A helical phenylalanine, with acidic residues on either side, is the landmark of this site on a carrier domain-containing protein from a Myxococcales bacterium. The binder is a nanobody, and both chains are numbered sequentially. All structures and outcomes here are computed predictions, untested at the bench.

Target sequence: MNELDKVALEALAARVAREPSALVPEQRLEEDLRLGSKGLFLLALEVGDALGRVMTFDALATIRTVGDFMALVRSAPTDDEAFQGEPVPSLVPSFVAASSG

Starting nanobody: DVQLVESGGGLVQAGGSLRVSCAASGRTLGILAVGWFRQAPGKEREFVAAINWRRGSTYYADSVKGRFTISRDSAKNTVYLQMNSLKPEDTAVYYCAALDRLSYRGVFSPDGYNYWGQGTQVTVSS

Predicted structure:
């Protein structure tokens, strides 16, 4: 299991008070695991922040199951991928700023 | 919720330098980026610079590239904008803003930012 899957699965398991090994893709987040929309948003914030990935409200509205959440985490753009995909013709990423932080 | 407070604005002669600061307090979990925007009288708020909160990648408007540097103090929740070689055209109220990753719609438009400071005036005299 790769690091991305491990981070996401462990975070989900902790929030729903289950062992990671007890979670299977078909389990429904709300109906089977009692994770409502507020809990899902908090989970997504935690995982997105840890992995540097962008999972928005619109994307989260499309998922129902453990498998859906794991697939979303895997497909979500990284923070920098999301920014560089924006149509701003005059914008060029700076190579200097990381060294000043 | 995160609260943002700008400081460091003032009057400076053309060619001079000024550093403005943005102190973030409250919950920073899920903040994707902090950006600086500016608004001159009678104009729309425009993008100046942004820094990715987690990775520190930086982005600049062409009009300030090479003159302004955005940075973050990793020990503090504070973002800085170092403004060098200032021009009268840089005169504006400077706002810092924070972008929530859940409601992300773009980093270069003010419409995408969820949290805003009160602004700090920067005036560049000729």
């Amino acid at each position: 299991m790769n690091e991305l899957d491990k981070v996401a699965l462990e975070a989900l398991a902790a929030r729903v008070a289950r062992e990671p090994s007890a979670l299977v893709p078909e389990q429904r987040l709300e109906e089977d695991l009692r994770l409502g929309s507020k809990g899902l948003f908090l989970l997504a914030l935690e995982v997105g922040d840890a992995l540097g990935r962008v999972m928005t409200f619109d994307a989260l509205a499309t998922i129902r199951t453990v498998g859906d959440f794991m697939a979303l985490v895997r497909s979500a753009p990284t923070d920098d991928e999301a920014f560089q995909g924006e149509p701003v013709p005059s914008l060029v990423p700076s190579f200097v700023a990381a060294s000043s932080g | 919720d995160v609260q943002l407070v700008e400081s460091g604005g003032g009057l400076v002669q053309a060619g001079g330098s000024l550093r403005v600061s943005c102190a973030a307090s409250g919950r920073t979990l899920g903040i994707l980026a902090v950006g600086w925007f500016r608004q001159a009288p009678g104009k729309e708020r425009e993008f100046v610079a942004a820094i990715n909160w987690r990775r520190g990648s930086t982005y600049y408007a062409d009009s300030v590239k090479g003159r302004f540097t955005i940075s973050r103090d990793s020990a503090k929740n504070t973002v800085y904008l170092q403004m060098n070689s200032l021009k009268p055209e840089d005169t504006a109220v400077y706002y810092c803003a924070a972008l929530d990753r859940l409601s992300y719609r773009g980093v270069f438009s003010p419409d995408g930012y969820n949290y805003w400071g009160q602004g700090t005036q920067v005036t560049v005299s000729s």

That phenylalanine, target F83, meets all three CDRs, while CDR3 also reaches a hydrophobic patch of target F41, L45 and F57. Each trial mutates the working design, the best nanobody so far, which is initially the starting sequence.

Trial 1 is R54→S + R101→F. In CDR2, R54 hydrogen-bonds to the target backbone at D49 and A50; in CDR3, R101 does so at G48 and R53 and forms a salt bridge with target D79. Here the pair sharply lowers predicted binding. No reliable pose emerges, possibly because both polar anchors go at once.

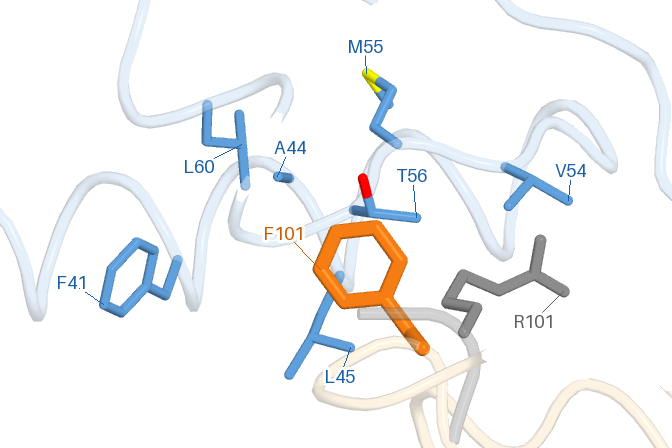
R101→F overlaid on the earlier pose near target L45, V54 and M55, with the old side chain gray, the new orange and the target blue. The close-ups each come from a single predicted structure, whose polar contacts are dashed; the discussion ignores those that don't recur across predictions.

Trial 2, Y104→R, replaces a CDR3 tyrosine that lies against target V54, A82 and F83 and hydrogen-bonds to A82 and E86. With this mutation, modelled binding appears diminished. Arginine pairs with target E86 but packs only against A82, suggesting that a salt bridge cannot repay the ring's lost contacts.

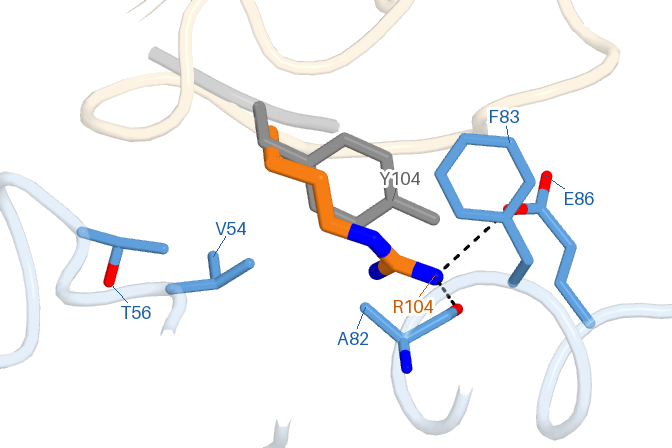
Y104→R beside target V54, A82, F83 and E86.

Trial 3 is L102→Y + S103→Y. In CDR3, L102 occupies the hydrophobic patch and shares a backbone hydrogen bond with target F57, which binder S103 also touches. The variant is predicted to bind far less tightly than the working design. It cannot be placed with confidence; two tyrosines may be too bulky here.

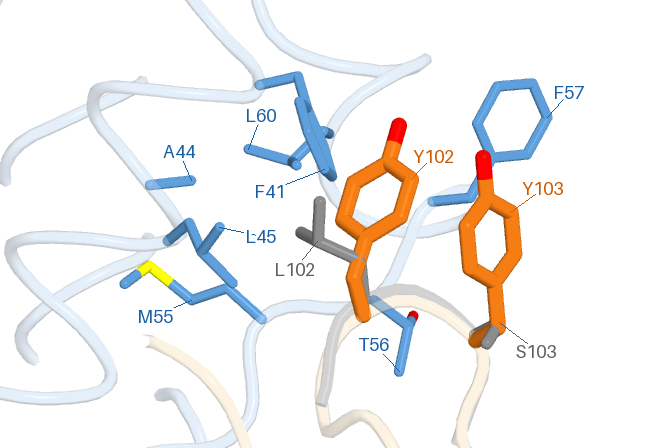
L102→Y + S103→Y near target F41, L45 and F57.

Trial 4, R101→Y, changes only the arginine linking target D79 to the G48 and R53 backbone. Carrying it, the binder is severely impaired in predicted binding. Tyrosine packs against target L45, G48, D49 and V54 and hydrogen-bonds to D79, but the pose moves. The lost charge and backbone bonds probably outweigh the added packing.

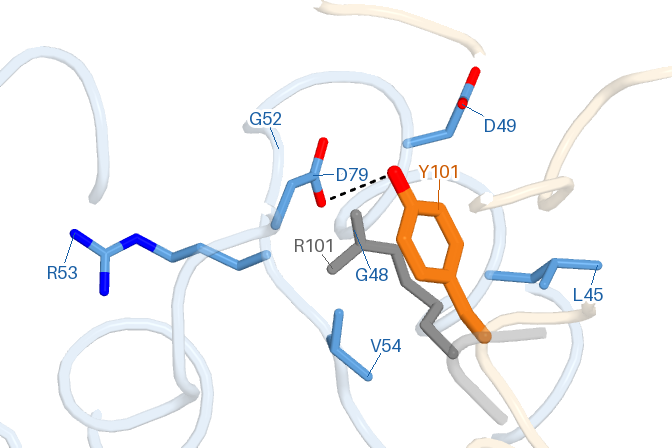
R101→Y among target G48, D49, R53 and D79.

Trial 5 is L29→T + Y59→P. L29 in CDR1 touches target L45 and D49; Y59 in CDR2 hydrogen-bonds to target D80 and rests on F83 and P93. In a word, the prediction is neutral, or nearly so, and the working design stays. Threonine only grazes its neighbors, while proline retains target F83. Neither original side chain seems essential, though opposing effects could cancel.

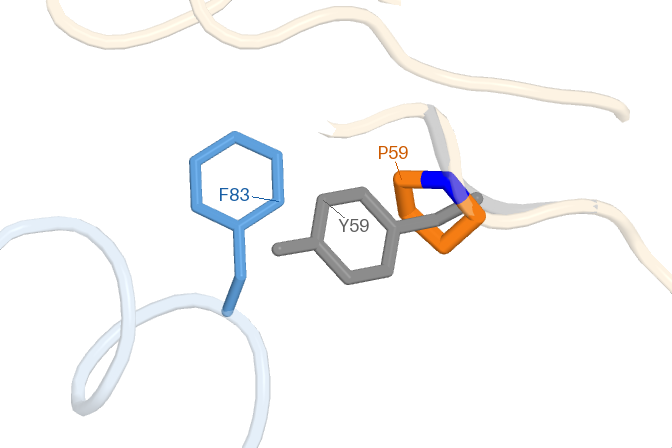
Y59→P at target F83, with the old binder overlaid on the new pose.

Trial 6, R55→L + L102→I, alters a CDR2 salt bridge to target D80 and the leucine in the hydrophobic patch. Predicted binding worsens. Isoleucine keeps the leucine's contacts and adds target T56 and L60, but binder L55 hardly reaches D80. The missing salt bridge is a plausible cause, although isoleucine's branching may contribute.

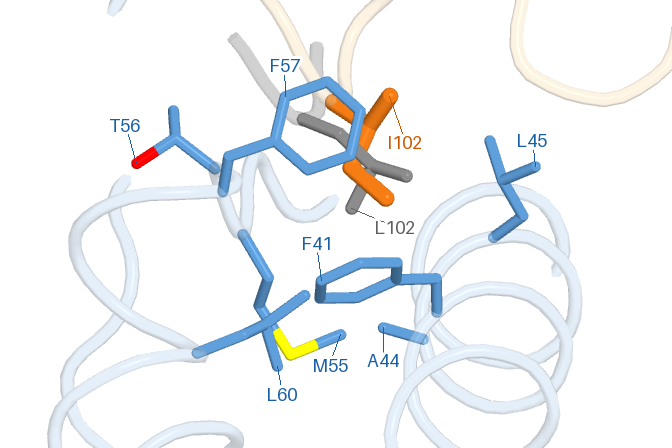
L102→I against target F41, L45, T56, F57 and L60.

Trial 7 is S57→R + V107→N. S57 in CDR2 hydrogen-bonds to target D80, and V107 in CDR3 touches target F83 and E86. Here the mutations lower computed binding. Arginine makes little contact, while asparagine keeps F83 and a backbone bond to E86. Losing the serine's bond or the valine's packing could explain it.

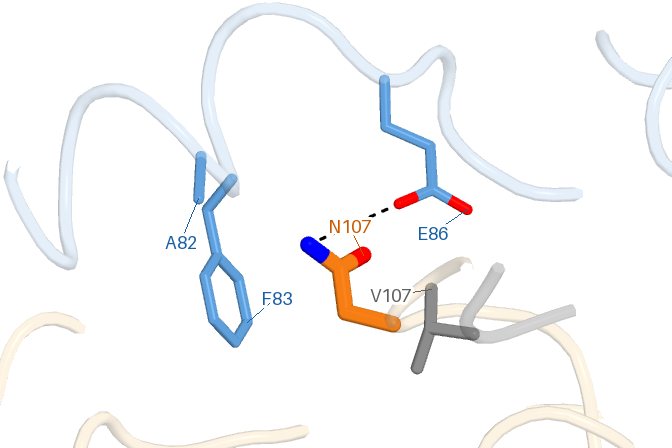
V107→N beside target A82, F83 and E86.

Trial 8, V107→P + F108→L, changes that valine and its neighbor, which lies on target E86, V88 and L91. In their presence, modelled binding appears greatly diminished. Proline, lacking an amide hydrogen, loses the backbone bond to target E86, and leucine reaches only E86 and P87. Either loss could unsettle this end of CDR3.

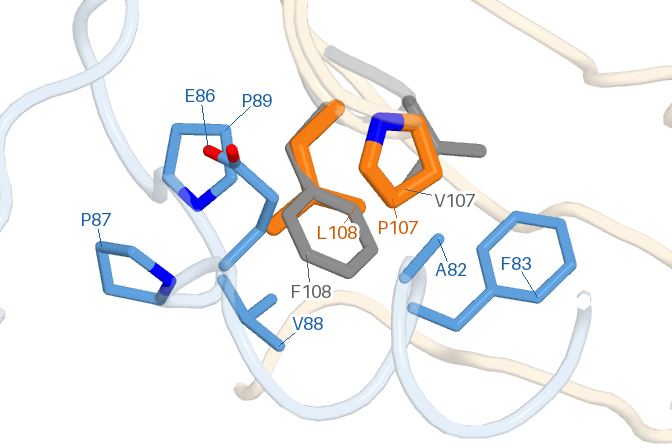
V107→P + F108→L near target F83, E86 and P87, with the old binder overlaid on the new pose.

Trial 9 is N52→L + F108→P. N52 in CDR2 hydrogen-bonds to target D79 and touches F83, while binder F108 covers the target's E86 loop. The complex is predicted to be less tight than the working design's. Leucine packs against target D79, D80 and F83 without the hydrogen bond, and proline leaves the loop, so both may cost something.

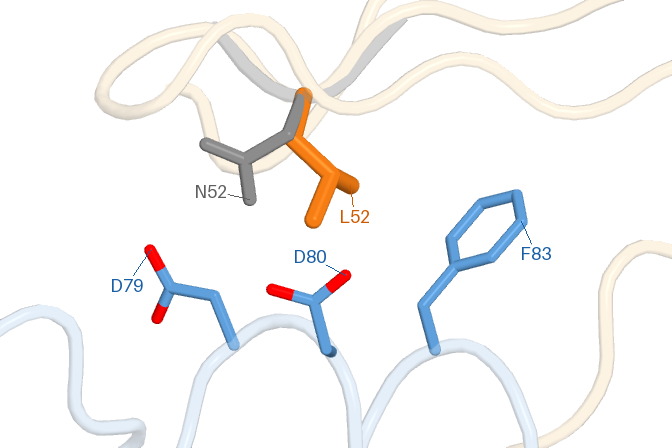
N52→L near target D79, D80 and F83, with the old binder overlaid on the new pose.

Trial 10 is T58→W + G106→D. T58 in CDR2 pairs its backbone with target S94, and G106 in CDR3 brushes target E86. With both mutations, the binder is heavily impaired in computed binding. Neither new residue holds a stable contact. Tryptophan's bulk, lost glycine flexibility or repulsion from target E86 might be responsible.

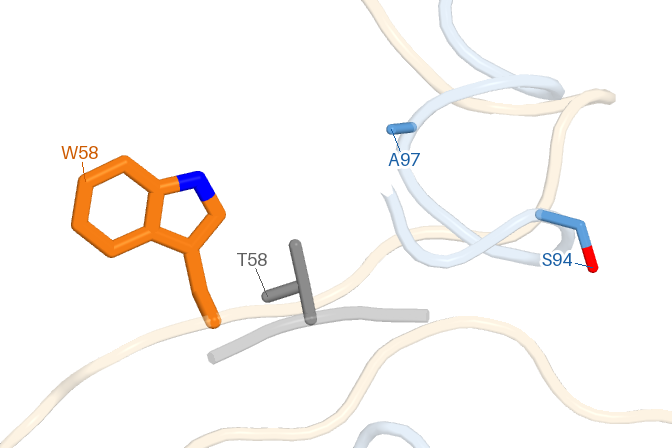
T58→W near target S94 and A97.

Trial 11, R54→H, replaces the arginine that touches target G52 and bonds to the D49 and A50 backbone. In a word, the prediction is better, and this becomes the working design. Histidine rests on target D49, and in the shifted pose binder G30 gains a backbone hydrogen bond to that aspartate. A shorter side chain may let CDR1 settle more favorably.

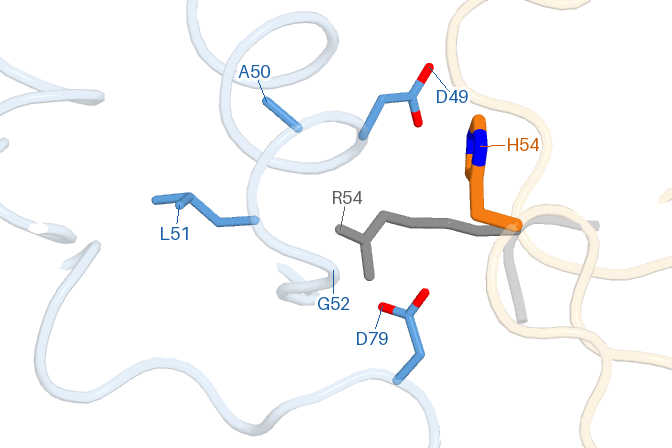
R54→H beside target D49, A50 and G52.

Trial 12, H54→K + Y104→T, changes that histidine on target D49 and the tyrosine spanning target V54, A82, F83 and E86. Predicted binding worsens greatly. Lysine gains a salt bridge to target D49, but threonine retains only V54, and binder G30 and V107 lose backbone bonds. Trial 2 makes the missing ring a suspect, without clearing lysine.

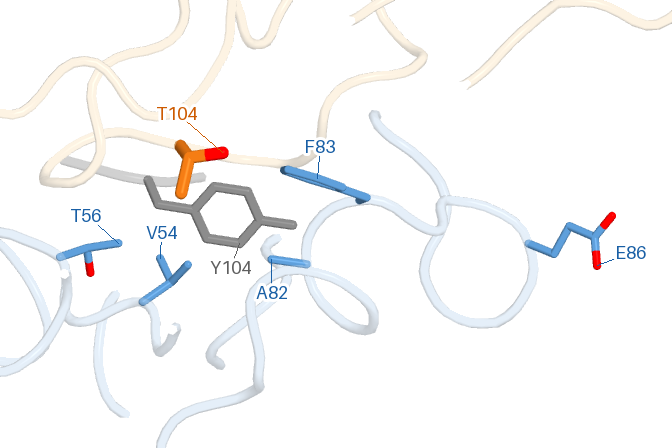
Y104→T near target V54, A82, F83 and E86.

Trial 13 is L32→I + Y59→R. L32 in CDR1 touches target V54, D79 and F83; binder Y59 contacts target D80 and F83. Here the pair lowers modelled binding. Arginine bonds to the target backbone at F83 and E86, but isoleucine keeps only D79, so reduced CDR1 packing may be the cost.

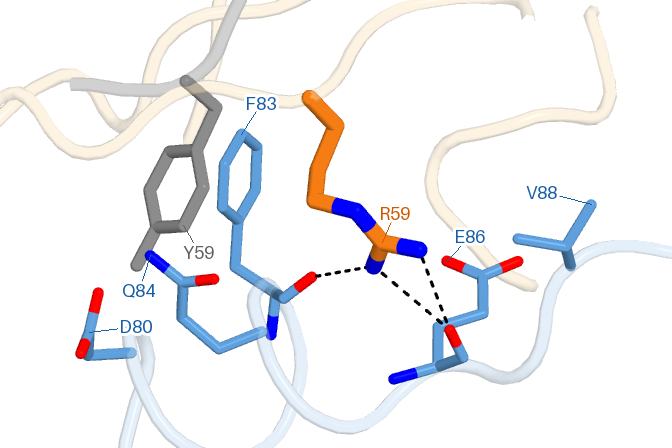
Y59→R near target D80, F83, Q84 and E86.

Trial 14, S57→M + Y59→R, replaces two CDR2 residues that hydrogen-bond to target D80. In their presence, predicted binding appears greatly enhanced, and both are carried forward. Methionine lies across target D79, D80 and F83, arginine bonds to the F83 and Q84 backbone, and binder A50 meets F83. Wrapping this helix more closely probably helps, though neither mutation is tested alone.

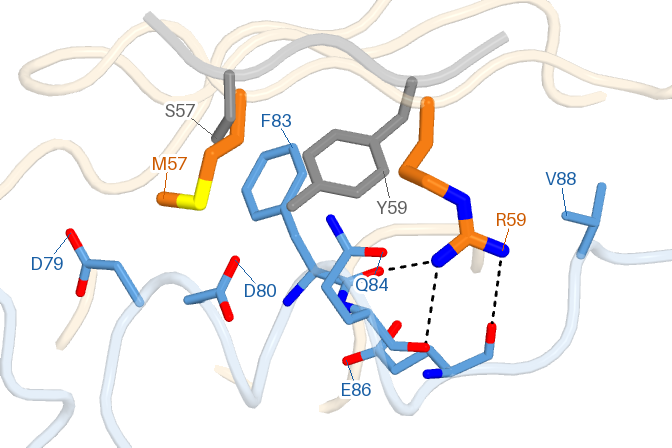
S57→M + Y59→R around target D79, D80, F83 and Q84.

Trial 15 is D100→I + R101→M. D100 in CDR3 skims target L45, while binder R101 now bridges to both target D49 and D79. The variant is expected to bind far less tightly than the working design. Isoleucine finds no lasting contact and methionine touches only target V54, pointing again to the arginine's polar network.

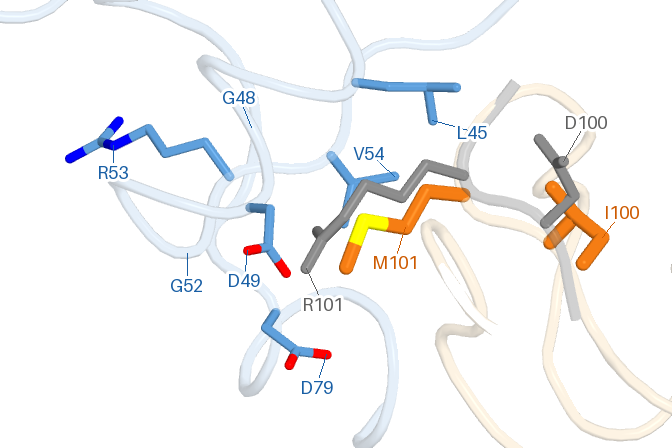
D100→I + R101→M near target L45, D49, V54 and D79.

Trial 16, H54→I + D100→S, changes the histidine on target D49 and the aspartate at the edge of target L45. Carrying both, the binder is improved in predicted binding and becomes the working design. The pose shifts, but both positions keep the same partners, so the contacts do not explain the gain.

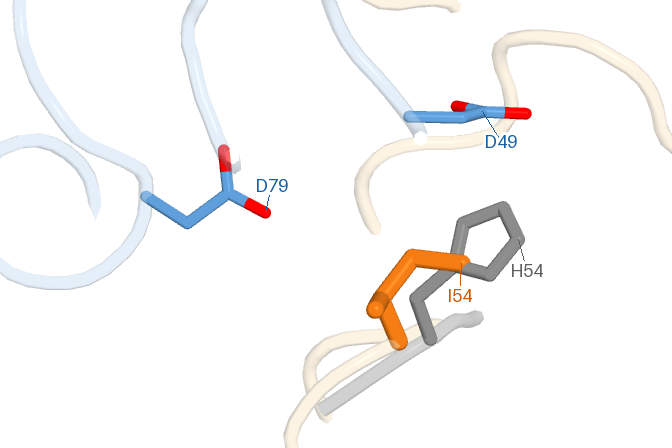
H54→I near target D49 and D79.

Trial 17, R101→S, shortens the residue joining target D49, D79 and the R53 backbone. The prediction, in a word, is worse. Serine makes only glancing contacts, apparently too short to replace those bonds. Binder R55 picks up a salt bridge to target D79, which may cushion the loss.

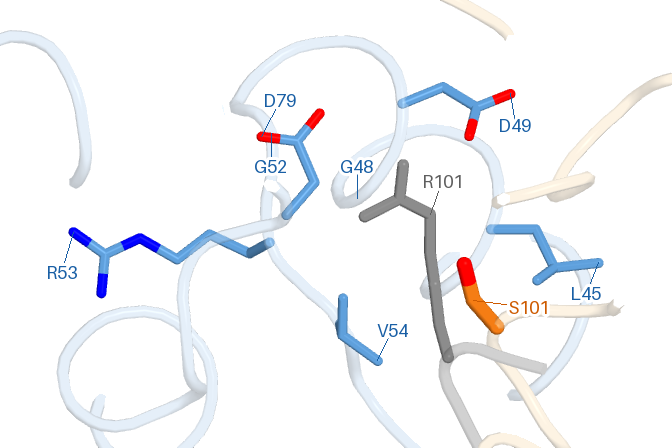
R101→S among target D49, R53, V54 and D79.

Trial 18 is L29→I + Y104→R. Binder L29 now touches target L45 and E46, and Y104 rests on target V54 and A82. Computed binding worsens sharply. Isoleucine keeps both contacts, whereas arginine trades the tyrosine's for a salt bridge to target D58, making it the likelier cause.

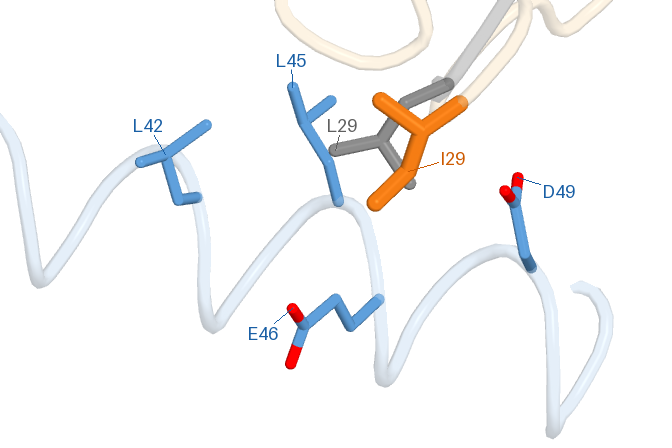
L29→I beside target L42, L45, E46 and D49.

The best design overall comes from trial 16. It carries R54→I + S57→M + Y59→R + D100→S, has a confidently modelled interface and is predicted to bind far better than the start.

Final nanobody: DVQLVESGGGLVQAGGSLRVSCAASGRTLGILAVGWFRQAPGKEREFVAAINWIRGMTRYADSVKGRFTISRDSAKNTVYLQMNSLKPEDTAVYYCAALSRLSYRGVFSPDGYNYWGQGTQVTVSS

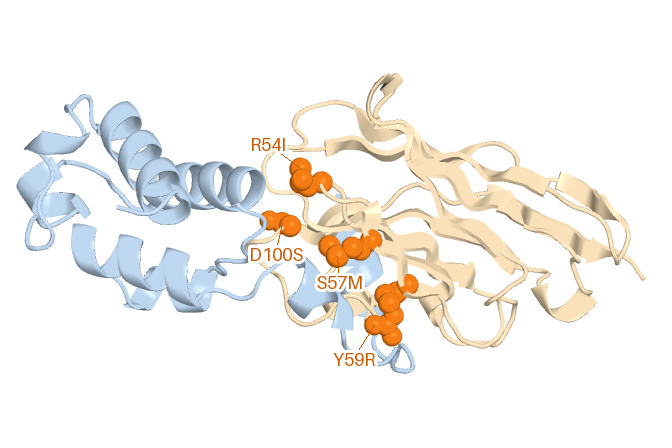
The final complex, with the target pale blue, the binder pale orange and side chains changed from the start as orange spheres.

The predictions favor a CDR3 with arginine at 101, pairing with target D49 and D79, and tyrosine at 104, covering target V54 and A82; single mutations support both. Paired mutations suggest keeping binder L102 in the hydrophobic patch, L32 and N52 against target D79, and V107 and F108 along target F83 and the following loop. In CDR2, they favor histidine or isoleucine at 54, the latter seen only with serine at 100, and methionine at 57 together with arginine at 59, packing around target F83 and bonding to the nearby backbone.

They disfavor neutral replacements at binder 101, loss of the ring at 104, tyrosines at both 102 and 103, and the combinations that put proline at 107 or 108 or join tryptophan at 58 with aspartate at 106. Although the site is acidic, a new salt bridge is not enough to improve predicted binding when existing packing and backbone hydrogen bonds are given up for it.